Shaping a minibinder against a lactose/cellobiose transporter subunit

An isoleucine on one helix of the target meets side chains from two helices of the starting binder, forming a nonpolar spot among polar and charged neighbours. The target is subunit IIA of the PTS lactose/cellobiose transporter from Enterobacterales, and the binder has 65 residues. All structures and binding changes described here are computed, not measured.

Target sequence: MTTATALDLEEIVLSIIVNAGEARSQSLQALSLAGEGNLVEARARLSAAELALREAHKTQTRLIEDEARGIHHPVSLLMIHAQDHLMNAITINDLVSIQIKKYA

Starting binder: LSEKTIRAIFLAKMAIDNAAYYAKNPEAGELDEEEEDPYGPVTLETALELAEIMVSRARKAIAND

Modelled complex:
């Protein structure tokens, strides 16, 4: 198998973007909830963010494994953009995690 | 640098970033009780092996440029 369909490629990229966006959104909601004193819900949102980050990295690993096996996906501006979203979401999640520990 | 070489370097960067994630989150690649995955679990060792492969390919691509 030396090629993937356009839909398969778009699904890979979209999965990363969607999960990174979910992680970012849940992290920011956790920060807001912690500021309101609702630490129980804040931690629940942070856990949801961490699950989304895990899914994004699983997808990224699959892409890298495909590349190692000779199944080459195009590296497009959209894929680079997806990686930017993932790195930003990780940074935001890390910062919020630190801040939530301060409220504890 | 050629387009092919730039692609190889980006893939190496991605693989290293991926390995860094699993270094910080070693349990993230484990399969949950309900989960079966055709690729199997991801360990730090697996992620590092992938990064090594991608870096090696990037070095070869540079050498051929």
């Amino acid at each position: 198998m030396t090629t993937a369909t356009a839909l398969d490629l778009e699904e890979i990229v979209l999965s990363i973007i969607v999960n990174a966006g979910e992680a970012r959104s849940q992290s920011l909601q956790a920060l807001s909830l912690a500021g309101e004193g609702n630490l129980v819900e804040a931690r629940a949102r942070l856990s949801a963010a961490e699950l989304a980050l895990r899914e994004a990295h699983k997808t990224q690993t699959r892409l890298i494994e495909d590349e190692a096996r000779g199944i080459h996906h195009p590296v497009s501006l959209l894929m680079i953009h997806a990686q930017d979203h993932l790195m930003n979401a990780i940074t935001i999640n890390d910062l919020v995690s630190i801040q939530i520990k301060k409220y504890a | 640098l050629s387009e092919k070489t730039i692609r190889a370097i980006f893939l190496a960067k991605m693989a290293i970033d991926n390995a860094a994630y699993y270094a910080k989150n070693p349990e993230a690649g484990e399969l949950d009780e309900e989960e079966e995955d055709p690729y199997g679990p991801v360990t730090l060792e697996t992620a590092l092996e992938l990064a090594e492969i991608m870096v090696s390919r990037a070095r070869k691509a540079i050498a051929n440029d």

That isoleucine is Ile64. Three-letter names denote target residues unless assigned to the binder, and all replacements are in the binder. Each candidate is compared with the working design, the best so far, which is initially the starting binder.

The first candidate changes lysine 24 to arginine and valine 42 to methionine. The lysine, in the first helix, forms a salt bridge with Asp94, and the valine, in a loop, rests on Thr61. In short, binding is likely worse. No reliable pose emerges, so contacts cannot explain the decline.

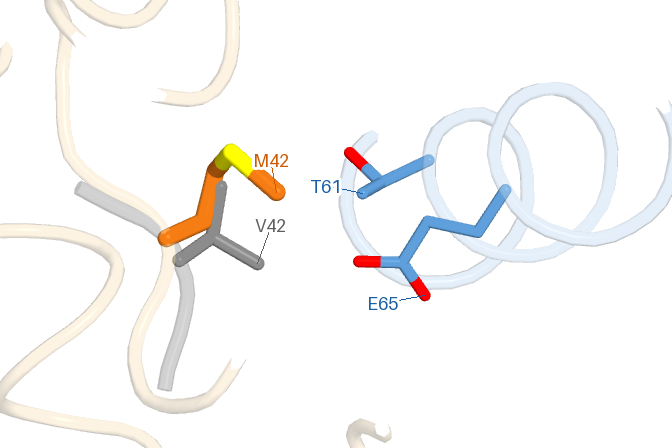
Valine 42 to methionine near Thr61 and Glu65, with the old side chain gray, the new one orange and target residues blue. In every panel, a dashed line is a polar contact in that particular model; a bond that most other predictions lack is treated as absent in the text.

The next changes phenylalanine 10 to tryptophan, glutamate 35 to glutamine and valine 42 to alanine. The phenylalanine, in the first helix, lies against Val75, Ile80 and Gln83, the loop glutamate pairs with Lys58, and the valine meets Thr61. Through these replacements, predicted affinity falls. Alanine still reaches Thr61, but tryptophan keeps only Ile80 and glutamine merely grazes Lys58. Poorer packing and the missing salt bridge may both contribute.

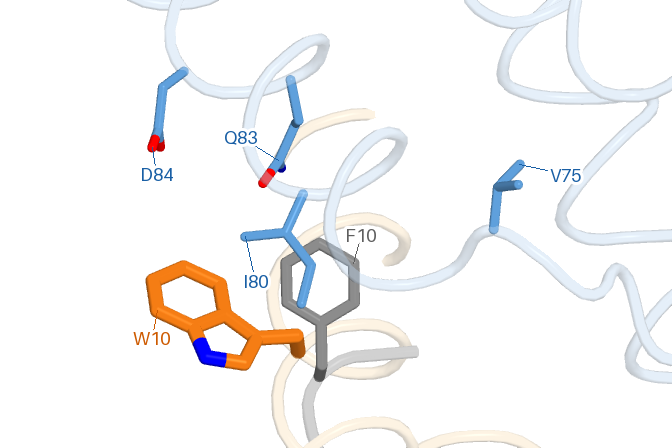
Phenylalanine 10 to tryptophan, with Val75, Ile80, Gln83 and Asp84.

Another changes methionine 14 to glutamate, glutamate 35 to aspartate and tyrosine 39 to proline. The methionine, in the first helix, contacts Gln60, Ile64 and Met79. Glutamate 35 pairs with Lys58, while the loop tyrosine touches Arg62, Glu65 and Arg69 and hydrogen bonds to Asp66. With these replacements, the modelled hold loosens greatly. The pose is uncertain, although a charge beside Ile64 and Met79 is plausibly costly.

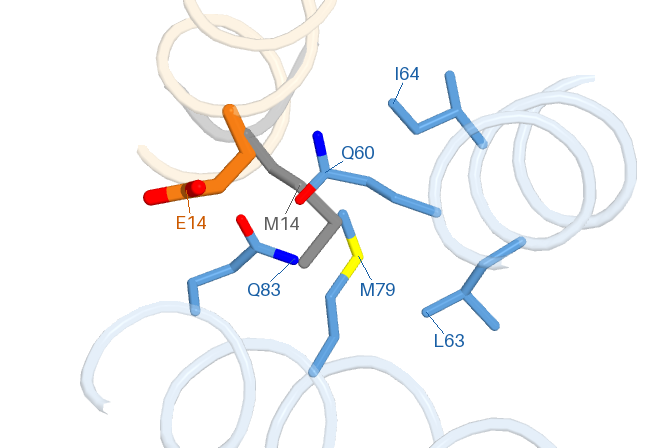
Methionine 14 to glutamate, with Gln60, Leu63, Ile64, Met79 and Gln83.

Next come aspartate 37 to threonine, leucine 50 to arginine and arginine 57 to histidine. The loop aspartate pairs with Arg62. In the third helix, the leucine covers Ile64 and Glu65, and the arginine hydrogen bonds to the backbone of Glu67 and Ala68. When these enter the working design, predicted binding holds about steady. The new arginine keeps the leucine's packing and adds a salt bridge to Glu65, perhaps offsetting contacts lost at the other two positions. The candidate is not retained.

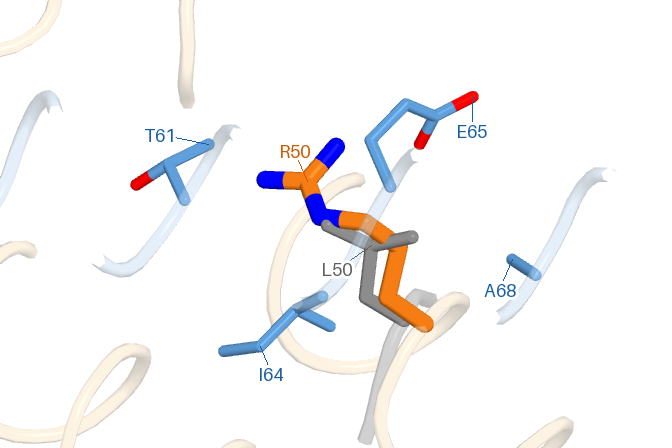
Leucine 50 to arginine, with Thr61, Ile64, Glu65 and Ala68.

Changing methionine 14 to leucine and lysine 24 to alanine alters the residues touching Gln60, Ile64 and Met79, and Asp94, respectively. The pair likely disfavors complex formation. The shorter, branched leucine misses Met79 and alanine offers no salt bridge, either of which could matter.

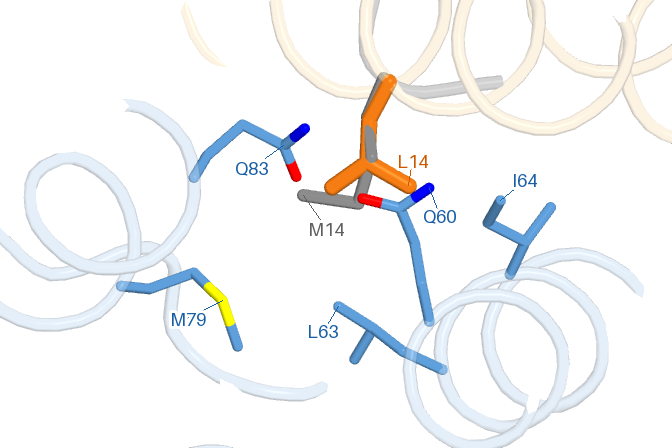
Methionine 14 to leucine, with Gln60, Leu63, Ile64, Met79 and Gln83.

The following candidate changes leucine 11 to phenylalanine, aspartate 32 to asparagine and aspartate 37 to glycine. The leucine, in the first helix, contacts Glu67 and Val75. Aspartate 32, in the second helix, grazes Arg54, and aspartate 37 pairs with Arg62. This mutant should bind more avidly than the working design, and takes its place. Phenylalanine rests on Glu67, asparagine meets Lys58, and glycine makes no lasting contact. The binder's Tyr21, Leu31 and Pro38 newly reach Leu53, Arg54 and Glu65 respectively, although its Tyr22 loses hydrogen bonds. A resettled interface may explain the gain, which cannot be assigned to one replacement.

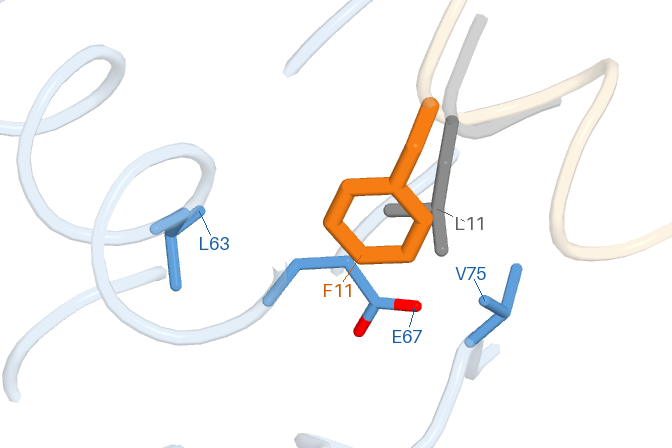
Leucine 11 to phenylalanine, with Leu63, Glu67 and Val75.

Then come phenylalanine 11 to arginine and aspartate 17 to tyrosine, at first-helix positions touching Glu67 and Met87 respectively. In brief, binding is likely much worse. Tyrosine keeps Met87, and the new arginine bonds to Glu67 and the His73 backbone, but the binder's Arg7 loses those same bonds. The two arginines seem to compete for partners.

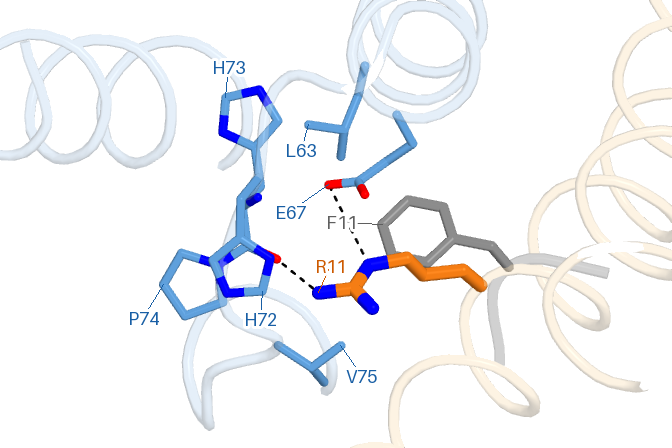
Phenylalanine 11 to arginine, with Leu63, Glu67, His72, His73, Pro74 and Val75.

Another candidate changes alanine 28 to valine, tyrosine 39 to glycine and arginine 59 to leucine. The alanine, in the second helix, touches Arg54, and the tyrosine now lies along Glu65, Ala68 and Arg69. The arginine, in the third helix, has no lasting partner. Through these replacements, computed affinity stays about level, and the working design stands. Valine keeps Arg54, while glycine only brushes Arg69. New contacts, from the binder's Met14 to Met79 and its Glu35 to Arg54, may compensate.

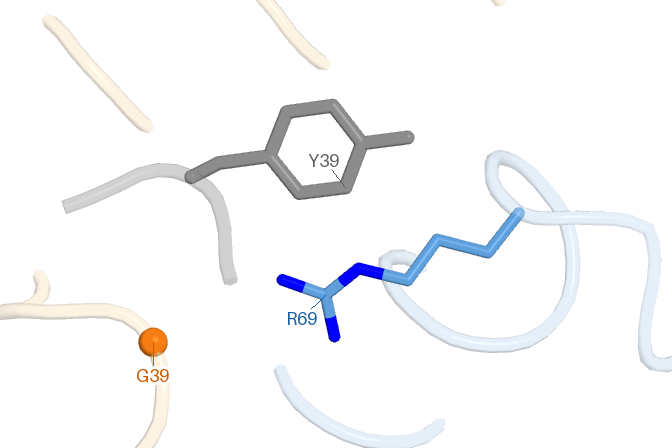
Tyrosine 39 to glycine near Arg69, with the old binder laid onto the new pose.

Methionine 54 to serine is next, together with arginine 59 to leucine. The methionine, in the third helix, presses on Glu67 and Ala68, whereas the arginine makes no stable contact. With this pair, the predicted hold tightens, and the candidate becomes the working design. Serine scarcely reaches Ile64 and leucine has no partner, yet the binder's Phe11 gains Leu63 and Met79, and its Phe10 regains Ile80. Removing bulk may let the first helix seat more closely, though neither replacement is tested alone.

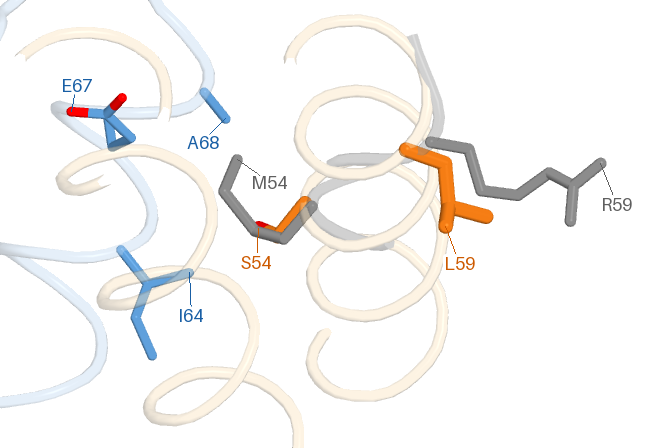
Methionine 54 to serine and arginine 59 to leucine, with Ile64, Glu67 and Ala68.

The next candidate changes alanine 28 to valine, valine 42 to methionine and serine 54 to alanine, where the old residues touch Arg54, Thr61 and, faintly, Ile64. When these are introduced, predicted binding declines sharply. Valine keeps Arg54, methionine extends to Glu65, and alanine has no partner. The binder's Phe11 loses Leu63 and its Met14 loses Met79, suggesting a displaced first helix.

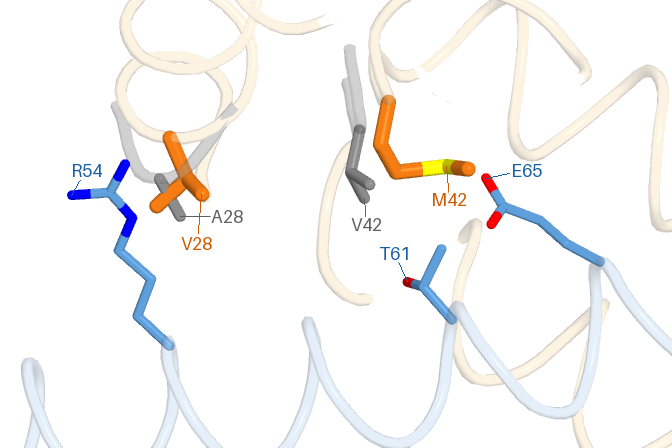
Valine 42 to methionine and alanine 28 to valine, with Arg54, Thr61 and Glu65.

Asparagine 18 to aspartate, tyrosine 21 to phenylalanine and leucine 50 to glycine follow. In the first helix, the asparagine hydrogen bonds to Gln60 and Thr61, and the tyrosine lies on Leu53 and His57 while bonding to the Arg54 backbone. The leucine covers Ile64 and Glu65. The combination likely disfavors complex formation strongly. No dependable pose results, but removing two side-chain hydrogen bond donors and a nonpolar cover for Ile64 could be responsible.

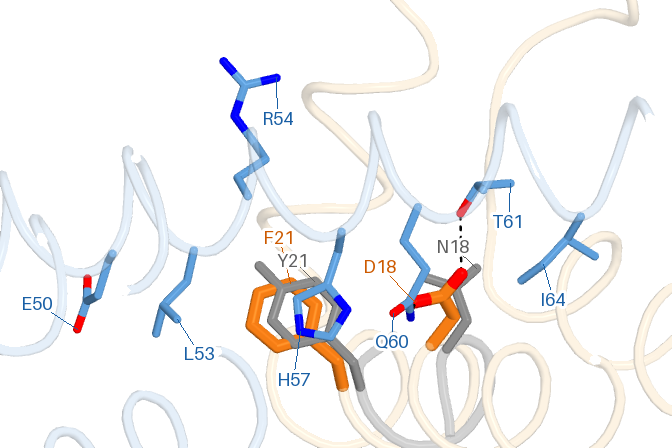
Asparagine 18 to aspartate and tyrosine 21 to phenylalanine, with Glu50, Leu53, Arg54, His57, Gln60, Thr61 and Ile64.

Another changes alanine 28 to glutamine, leucine 31 to lysine and glutamate 35 to lysine. The first two touch Arg54 from the second helix, and the glutamate pairs with Lys58. This mutant should bind far less avidly than the working design. Glutamine hydrogen bonds to Arg54, but lysine 31 also lies against that arginine and lysine 35 finds no partner. The binder's Glu36 takes over Lys58, yet added positive charge probably suits this basic patch poorly.

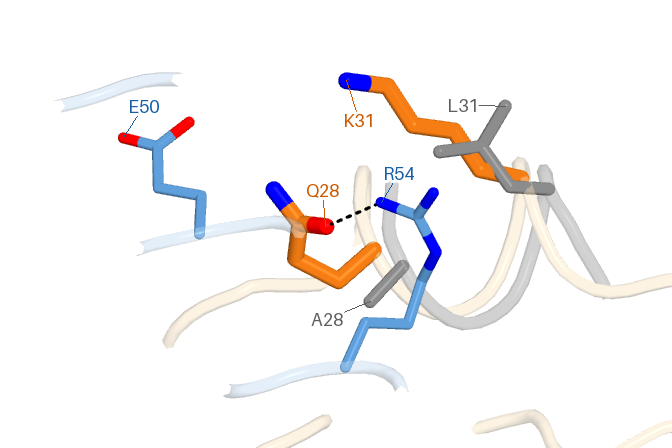
Alanine 28 to glutamine and leucine 31 to lysine, with Glu50 and Arg54.

Lysine 4 to glutamate and lysine 24 to arginine alter first-helix residues that presently have no stable partner. The short version is likely no change, and the pair is set aside. Neither new side chain engages the target steadily, which fits the outcome.

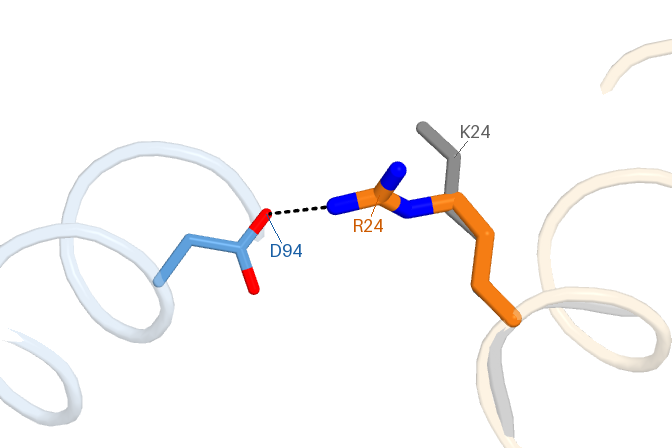
Lysine 24 to arginine, with Asp94.

Lysine 4 to glutamate is then paired with valine 42 to methionine, replacing the unengaged lysine and the valine on Thr61. Through this pair, predicted affinity falls. Methionine again reaches Glu65, while the binder's Leu50 loses that contact and its Tyr22 loses His57. Since glutamate 4 appeared harmless in the preceding candidate, crowding by methionine is the likelier cause.

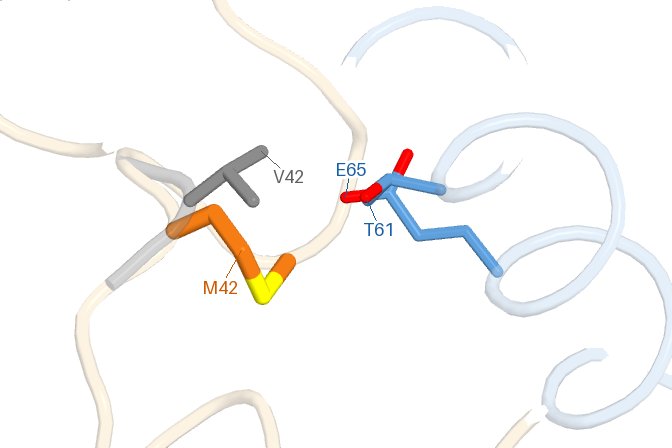
Valine 42 to methionine, with Thr61 and Glu65.

Next are arginine 7 to asparagine, asparagine 18 to glutamine and glutamate 35 to lysine. The arginine, in the first helix, pairs with Glu67 and touches His72 and Val75. Asparagine 18 bonds to Gln60 and Thr61, and the glutamate to Lys58. With these replacements, the modelled hold loosens markedly. Glutamine preserves both hydrogen bonds, but asparagine 7 keeps only Val75 and lysine is unpartnered. Losing both original salt bridges may be the cause, even though the binder's Glu36 picks up Lys58.

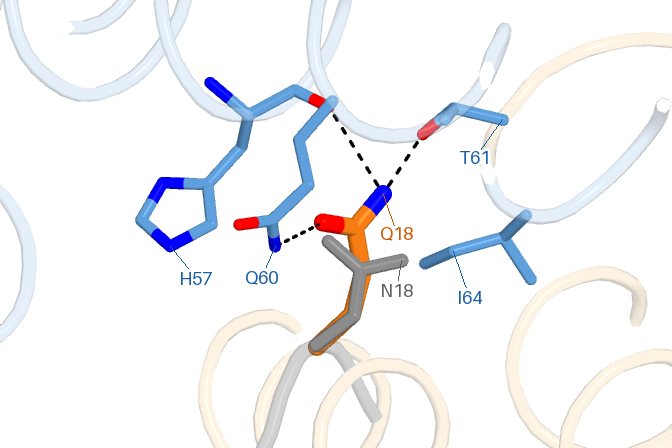
Asparagine 18 to glutamine, with His57, Gln60, Thr61 and Ile64.

A further candidate changes phenylalanine 11 to tyrosine, alanine 28 to lysine and glutamate 35 to lysine. The phenylalanine contacts Leu63, Glu67 and Met79, the alanine Arg54, and the glutamate Lys58. When these enter the working design, predicted binding declines steeply. Tyrosine keeps the same partners and lysine 28 gains a salt bridge to Glu50, but lysine 35 again has no partner. Its recurrence casts suspicion on the charge reversal without isolating it.

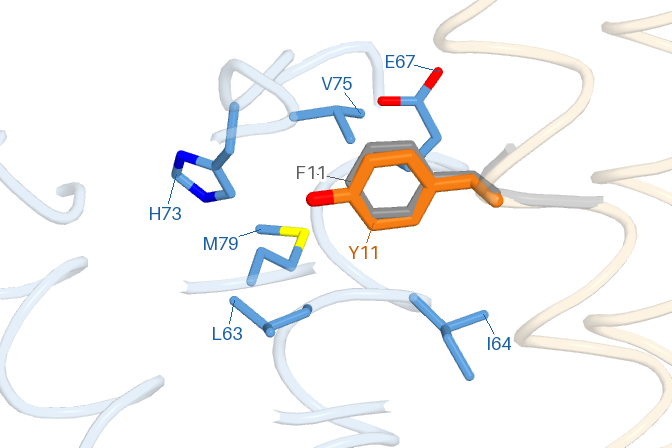
Phenylalanine 11 to tyrosine, with Leu63, Ile64, Glu67, His73, Val75 and Met79.

Phenylalanine 11 to leucine, methionine 14 to glycine and alanine 15 to tyrosine all fall in the first helix. The phenylalanine contacts Leu63, Glu67 and Met79, the methionine Gln60, Ile64, Met79 and Gln83, and the alanine Ile64. Together they likely disfavor complex formation severely. The pose is unreliable, but glycine may leave a cavity and weaken the helix, while tyrosine may crowd Ile64.

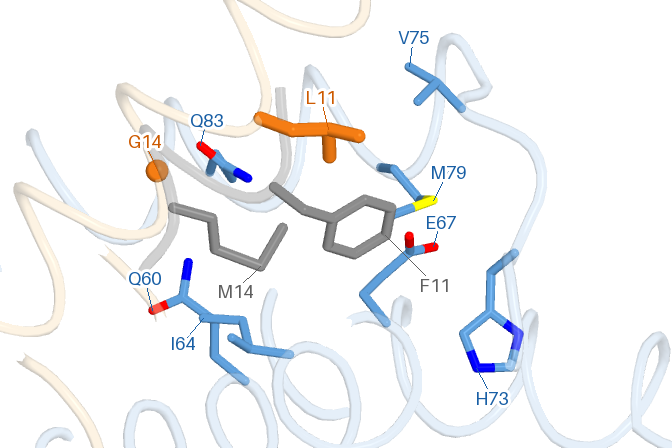
Phenylalanine 11 to leucine and methionine 14 to glycine, with Gln60, Ile64, Glu67, His73, Val75, Met79 and Gln83.

The best design overall carries leucine 11 to phenylalanine, aspartate 32 to asparagine, aspartate 37 to glycine, methionine 54 to serine and arginine 59 to leucine. It is predicted to bind far better than the starting binder, with a confidently modelled interface.

Final binder: LSEKTIRAIFFAKMAIDNAAYYAKNPEAGELNEEEEGPYGPVTLETALELAEISVSRALKAIAND

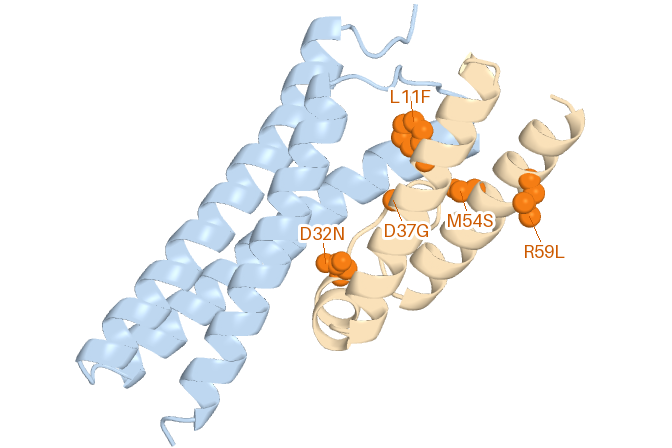
The final complex, with the target pale blue, the binder pale orange and side chains that differ from the start as orange spheres.

The predictions favor a first helix that lays nonpolar side chains across Leu63, Ile64, Val75, Met79 and Ile80, with phenylalanine at binder positions 10 and 11, methionine at 14 and a small alanine at 15. Around this core, the favored binder has arginine 7 for Glu67, an amide at 18 for Gln60 and Thr61, tyrosine 21 against Leu53 and His57, and glutamate 35 for Lys58. Leucine 50 helps cover Ile64, valine 42 fits against Thr61, and serine at 54 accompanies better packing nearby. With the caution that the replacements were tested in groups, the predictions argue against charge at binder positions 11 and 14, methionine at 42, and lysines facing Arg54 and Lys58.